Side Chains for a Minibinder Against a Blue Copper Protein

The surface our binder covers is made mostly of loops, with a nonpolar patch of leucine and proline bordered by histidines and acidic residues. It belongs to a blue (type 1) copper domain-containing protein from Bacteria candidate phyla.

Target: MSTGVLAGPSALPIRAATAASRPTTASAADGSEVGIRGFAFVPSMLTVSVGTTVTWTNRDEEPHTVTSANGDFSSPGLDTDEAFSRKFTAPGTYTYFCALHPHMTATIIVK

Starting minibinder, 74 residues: SKELKKMYKKAAKLMIEVLEEFLKGNDMKKYFLENGGKFSEEEQEILRSFYESFVPKDDEQAELYANAFREFLQ

A model of the two together, with the target as the first chain:
Amino acid sequence: MSTGVLAGPSALPIRAATAASRPTTASAADGSEVGIRGFAFVPSMLTVSVGTTVTWTNRDEEPHTVTSANGDFSSPGLDTDEAFSRKFTAPGTYTYFCALHPHMTATIIVK
Amino acid sequence: SKELKKMYKKAAKLMIEVLEEFLKGNDMKKYFLENGGKFSEEEQEILRSFYESFVPKDDEQAELYANAFREFLQ
Repeated sequence: MSTGVLAGPSALPIRAATAASRPTTASAADGSEVGIRGFAFVPSMLTVSVGTTVTWTNRDEEPHTVTSANGDFSSPGLDTDEAFSRKFTAPGTYTYFCALHPHMTATIIVK
Repeated sequence: SKELKKMYKKAAKLMIEVLEEFLKGNDMKKYFLENGGKFSEEEQEILRSFYESFVPKDDEQAELYANAFREFLQ
């Protein structure tokens, strides 16, 4: 399995689940997904490997965007349940925000 | 919702104008205050959130914000 694995930090004494990932950081085995809900990107920091497609889905009633801070990518306005996907082919740190709510920020780390 | 998205689009159009004033070296706060009063209460809430949240520190950031609003309007 080539997907990132996460583990809870101290909530459970799970012997097999103590990977280094934060509990809110990664979605297992899904090609990496970010939810947009409650005026937040969830997870707000996501690490993926080169070649991963990341998919954002808006779960708020309000519209949101996925807009890179350096201009590399931007989604159209995403209404409720609409999605935007981008394949990350170069390593780097990609900071992004919602163009309509710029305090909504997050980071994709591509290794 | 479609209704909220329409309100956001209307607010985004004014914010582009406000950011363009910043890029011209003009007083963006004055422009915002002079032109924001013709919006409904809900639209004014969105506008106020935009203005408080989109304070560009330089021309590069202002242009980034304006372009993001333009793409949202497409």

Every structure and binding outcome here is a computer prediction, not a measurement.

At the start, binder Y8 lies against target E62, P63, L100 and H101 and hydrogen-bonds to that histidine. Binder F50, F54, F69 and F72 gather around target L100. Each step mutates the reference, meaning the best design so far.

Q: What does F54A do in a binder loop?

A: It is predicted to diminish binding. Phenylalanine covers target A99, L100 and P102, while the small alanine reaches only P102. Binder Y8 also loses its hold on target H101, which may add to the cost.

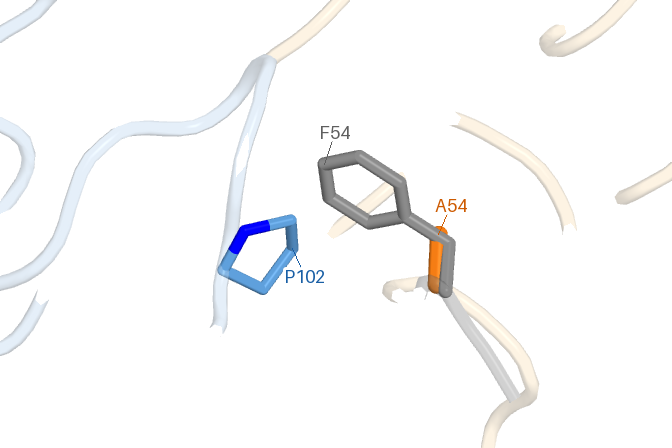
F54A beside target P102, with the old side chain gray, the new one orange and target residues blue. Here and below, any dashes link polar atoms that lie close in one sampled model; the description keeps to bonds found in a majority of the models.

Q: How does Y8K fare in helix 1?

A: Predicted binding is far weaker, and the binder cannot be placed reliably. Lysine presumably cannot replace the broad ring lying against target P63 and L100.

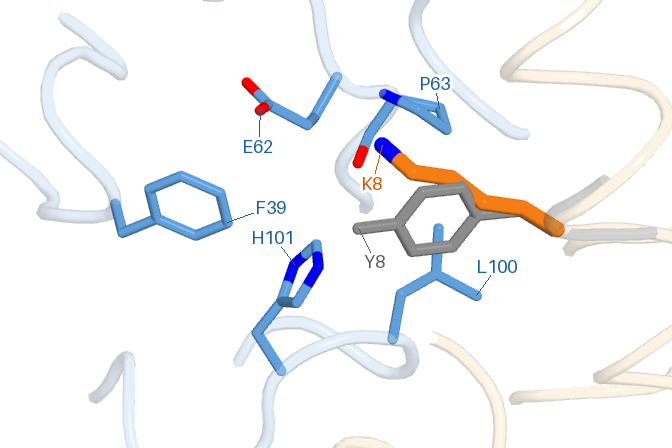
Y8K overlaid on the reference pose, near target P63, L100 and H101.

Q: What about Y8M+F72H, in helices 1 and 4?

A: Predicted affinity decreases sharply, with no dependable pose. Both original rings touch target P63 and L100, so either mutation could be responsible.

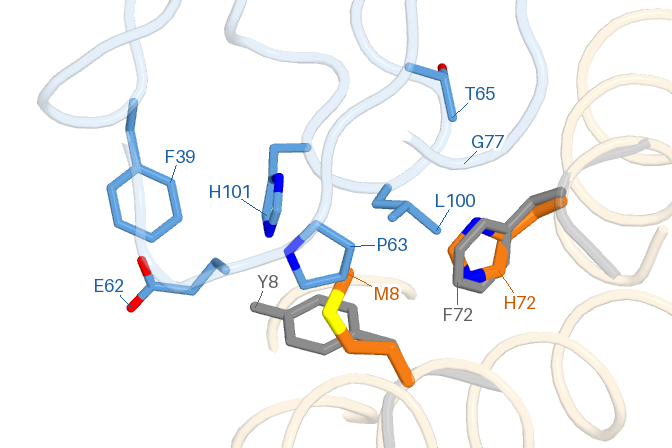
Y8M+F72H overlaid on the reference pose, near target P63, T65 and L100.

Q: And Y8T+F50Y, in helices 1 and 3?

A: The calculation strongly disfavors it and leaves the pose uncertain. Threonine keeps a hydroxyl but probably lacks the reach to target H101. The effect of F50Y cannot be separated.

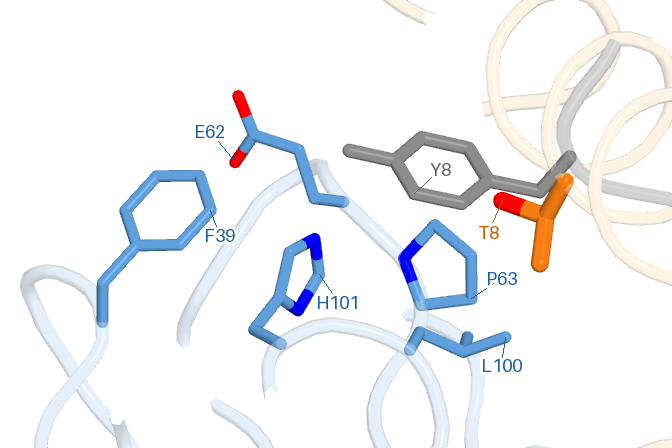
Y8T overlaid on the reference pose, near target E62 and H101.

Q: What happens with Y8K+F69M, in helices 1 and 4?

A: Predicted binding is again far weaker, without a trustworthy pose. Replacing the phenylalanine beside target L100 with flexible methionine does not rescue Y8K.

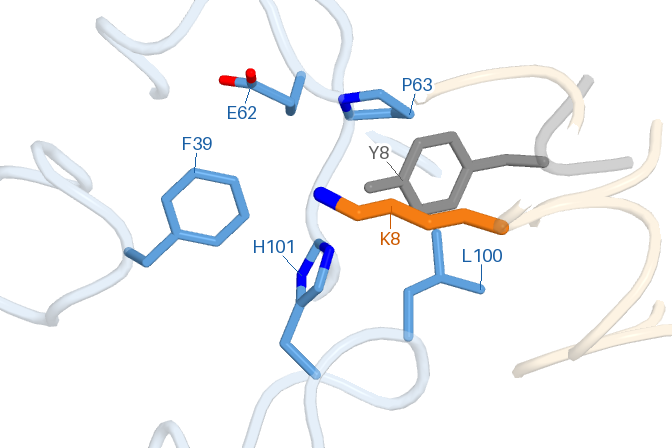
Y8K with target E62, P63, L100 and H101.

Q: How do two valines, Y8V+F50V, compare?

A: They are predicted to diminish binding greatly. No clear pose emerges, but short, branched side chains plausibly leave target L100 less covered than two rings do.

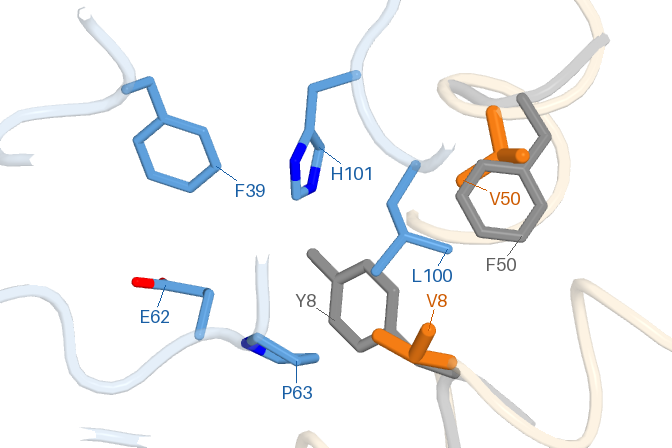
Y8V+F50V overlaid on the reference pose, near target P63 and L100.

Q: What follows from S1V+Y8F, at the binder's amino end?

A: Predicted affinity decreases steeply, and placement is unreliable. Phenylalanine lacks the hydroxyl for bonding to target H101. However, binder S1 makes backbone hydrogen bonds with target E61 and D79, so its replacement may matter too.

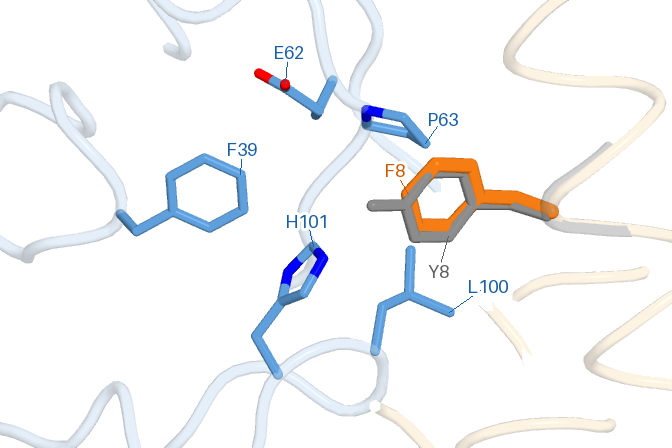
Y8F overlaid on the reference pose, near target P63 and H101.

Q: And Y8L alone?

A: It is heavily disfavored by the calculation, with no convincing pose. Nonpolar character alone seems insufficient where tyrosine meets target P63, L100 and H101.

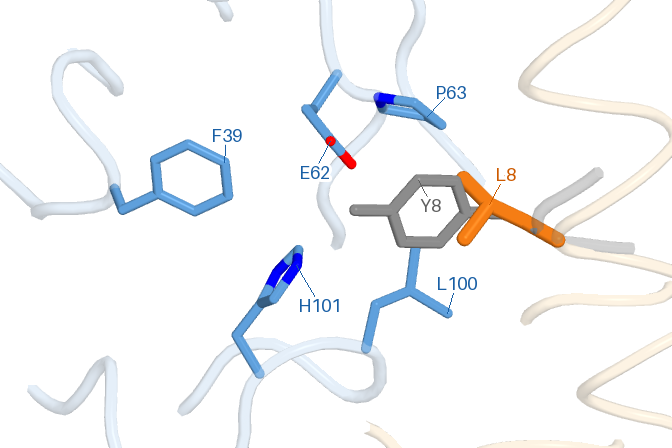
Y8L with target P63, L100 and H101.

Q: What does F69L do in helix 4?

A: It is predicted to boost binding greatly and becomes the reference. Phenylalanine rests on target L100, whereas leucine only grazes A99 and L100. The binder shifts, bringing its Y65 onto target P102 and its A68 onto target F97. The smaller side chain may let the helix settle better.

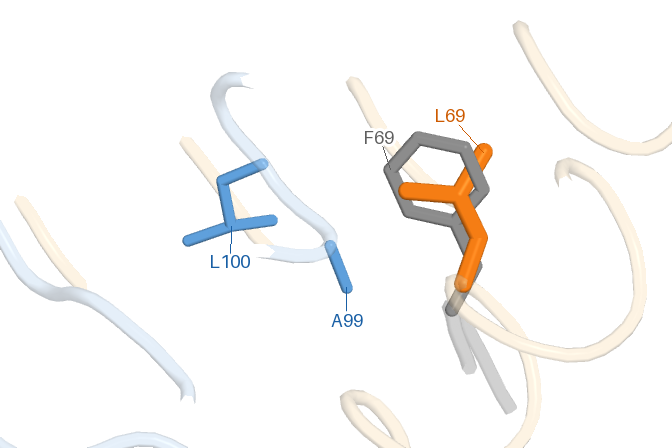
F69L beside target A99 and L100.

Q: How does Y8M+F54W fare on this reference?

A: Predicted binding is much weaker, and the pose moves. Methionine keeps target P63 and L100 but loses both packing and hydrogen bonding with H101. Tryptophan trades target L100 for H103 while keeping P102. Either change could contribute.

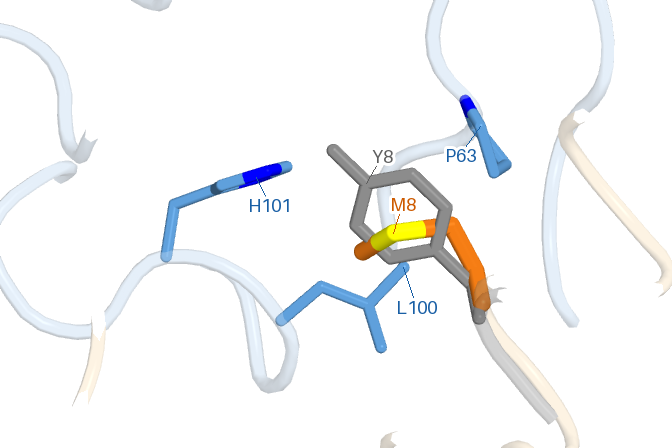
Y8M with target P63, L100 and H101, the old binder overlaid on the new pose.

Q: What about L4K+Q61T, in helices 1 and 4?

A: Predicted affinity is essentially unchanged. Lysine forms salt bridges with target E61 and E62 but gives up leucine's contact with P63, perhaps an even trade. Binder position 61 makes no lasting contact either way.

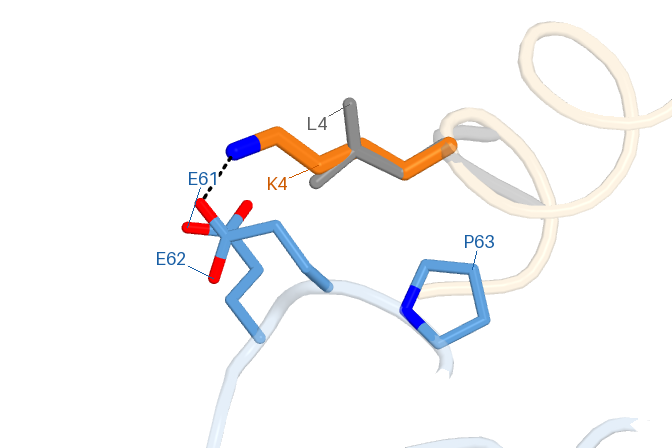
L4K beside target E61, E62 and P63.

Q: What comes of G36I+F50M, in helices 2 and 3?

A: Predicted binding is stronger, and both mutations carry forward. Methionine touches target L100 as phenylalanine does, binder position 36 stays off the interface, and binder S53 gains contact with target H103. These contacts do not reveal which mutation helps.

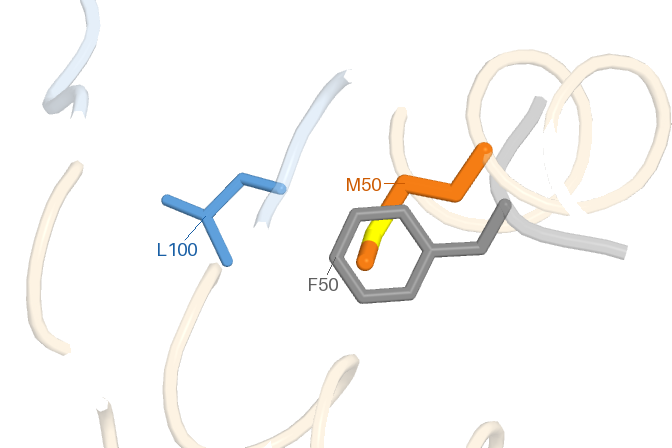
F50M beside target L100.

Q: What does Y65N do in helix 4?

A: Predicted binding holds about level, so the reference stands. Asparagine still touches target P102, suggesting that this contact needs no ring. Binder K5 exchanges packing against target G77 for a salt bridge with target E82.

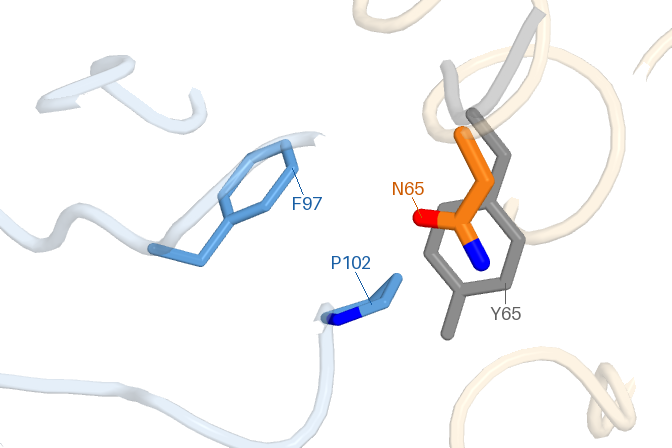
Y65N beside target F97 and P102.

Q: How does K5M+F54A, in helix 1 and the loop, compare?

A: Predicted affinity increases, making this the reference. Methionine loses lysine's hydrogen bond to the target G77 backbone but packs against D79 as well as P63 and G77. Alanine gives up target L100, while binder S53 gains hydrogen bonds to the backbone of target H101 and H103. Since F54A alone is disfavored in the starting design, its effect may depend on the surrounding mutations, or K5M may outweigh it.

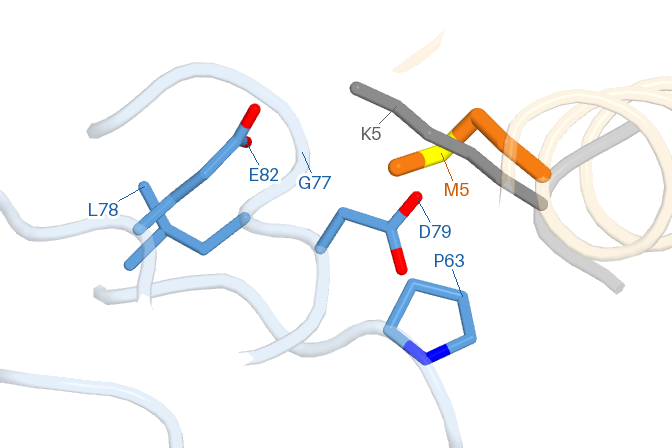
K5M with target P63, G77 and D79.

Q: What happens when L64E+F72R puts charges on helix 4?

A: The calculation strongly disfavors it. Glutamate keeps target F97 but loses target A69. Arginine hydrogen-bonds to target S74 and the S75 backbone but abandons G77 and L100. The new polar contacts apparently cannot repay the lost nonpolar packing.

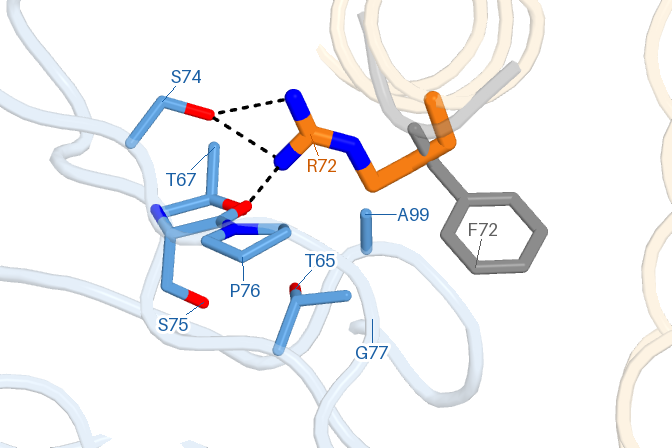
F72R with target T65, S74, S75 and G77.

Q: And A54L+F72V, in the loop and helix 4?

A: Predicted binding is weaker. Leucine, like alanine, reaches only target P102, and binder S53 loses its hold on target H101. Valine keeps target L100 but seems too short for T65 and G77. Either mutation may be costly.

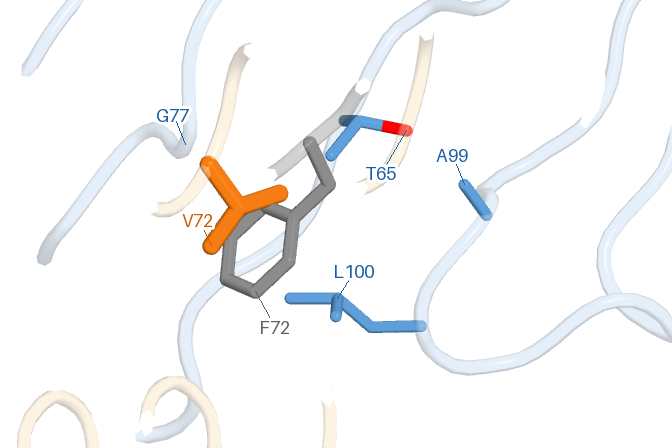
F72V with target T65, G77 and L100.

Q: What does Y65W+L69N do on helix 4?

A: Predicted affinity stays about the same, and neither mutation is kept. Tryptophan extends from target P102 to F97 and H103. Asparagine replaces packing against target A99 and L100 with a hydrogen bond to the A99 backbone. Gains and losses may cancel.

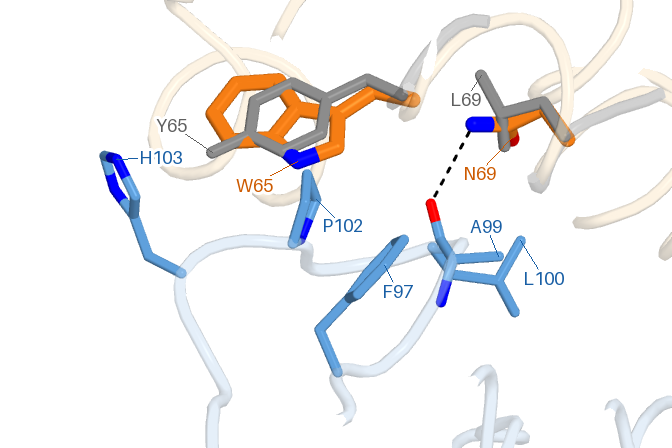
Y65W+L69N with target F97, A99, P102 and H103.

Q: How does S53T fare in helix 3?

A: Predicted binding is much the same, so serine stays. Threonine lies against target H101 and H103 without serine's hydrogen bonds to their backbone, and its extra methyl may compensate through packing.

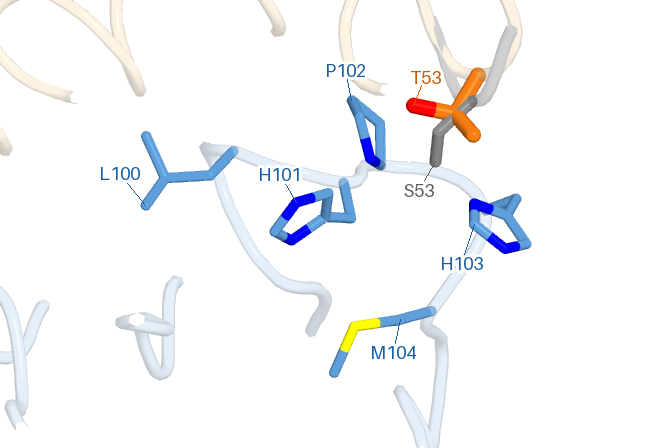
S53T beside target H101, P102 and H103.

The best design overall carries K5M+G36I+F50M+F54A+F69L. Its predicted binding is far stronger than that of the start, and its interface is modelled with confidence.

Final design: SKELMKMYKKAAKLMIEVLEEFLKGNDMKKYFLENIGKFSEEEQEILRSMYESAVPKDDEQAELYANALREFLQ

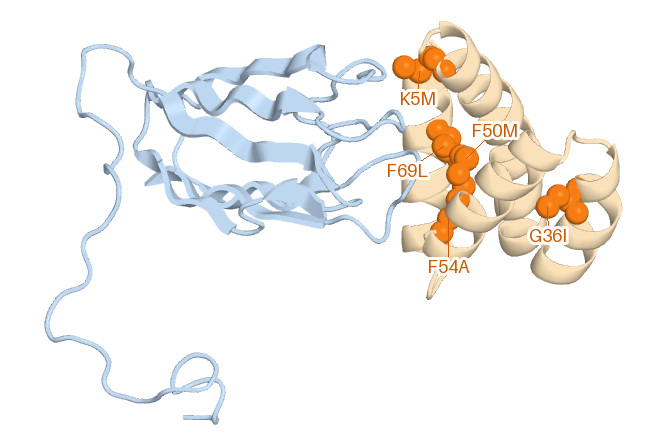
The final complex, with the target pale blue, the binder pale orange and side chains that differ from the start as orange spheres.

The predictions favor a binder that surrounds target L100 and the nearby prolines with largely nonpolar side chains. Above all, they favor tyrosine at binder position 8, against target P63, L100 and H101: every variant replacing it is strongly disfavored. Phenylalanine appears to suit binder position 72, spanning target T65, G77 and L100, though its replacements come only in pairs. At binder position 69, leucine is much preferred to phenylalanine.

Around this core, the favored combination has methionines at binder positions 5 and 50, alanine at 54 and the noncontacting isoleucine at 36, with no gain traced to any one alone. Binder position 53 accepts serine or threonine beside the target histidines, and positions 4 and 65 tolerate polar side chains. The predictions argue against replacing binder Y8 or charging positions 64 and 72 together, and they show no clear reward for salt bridges gained at the expense of packing.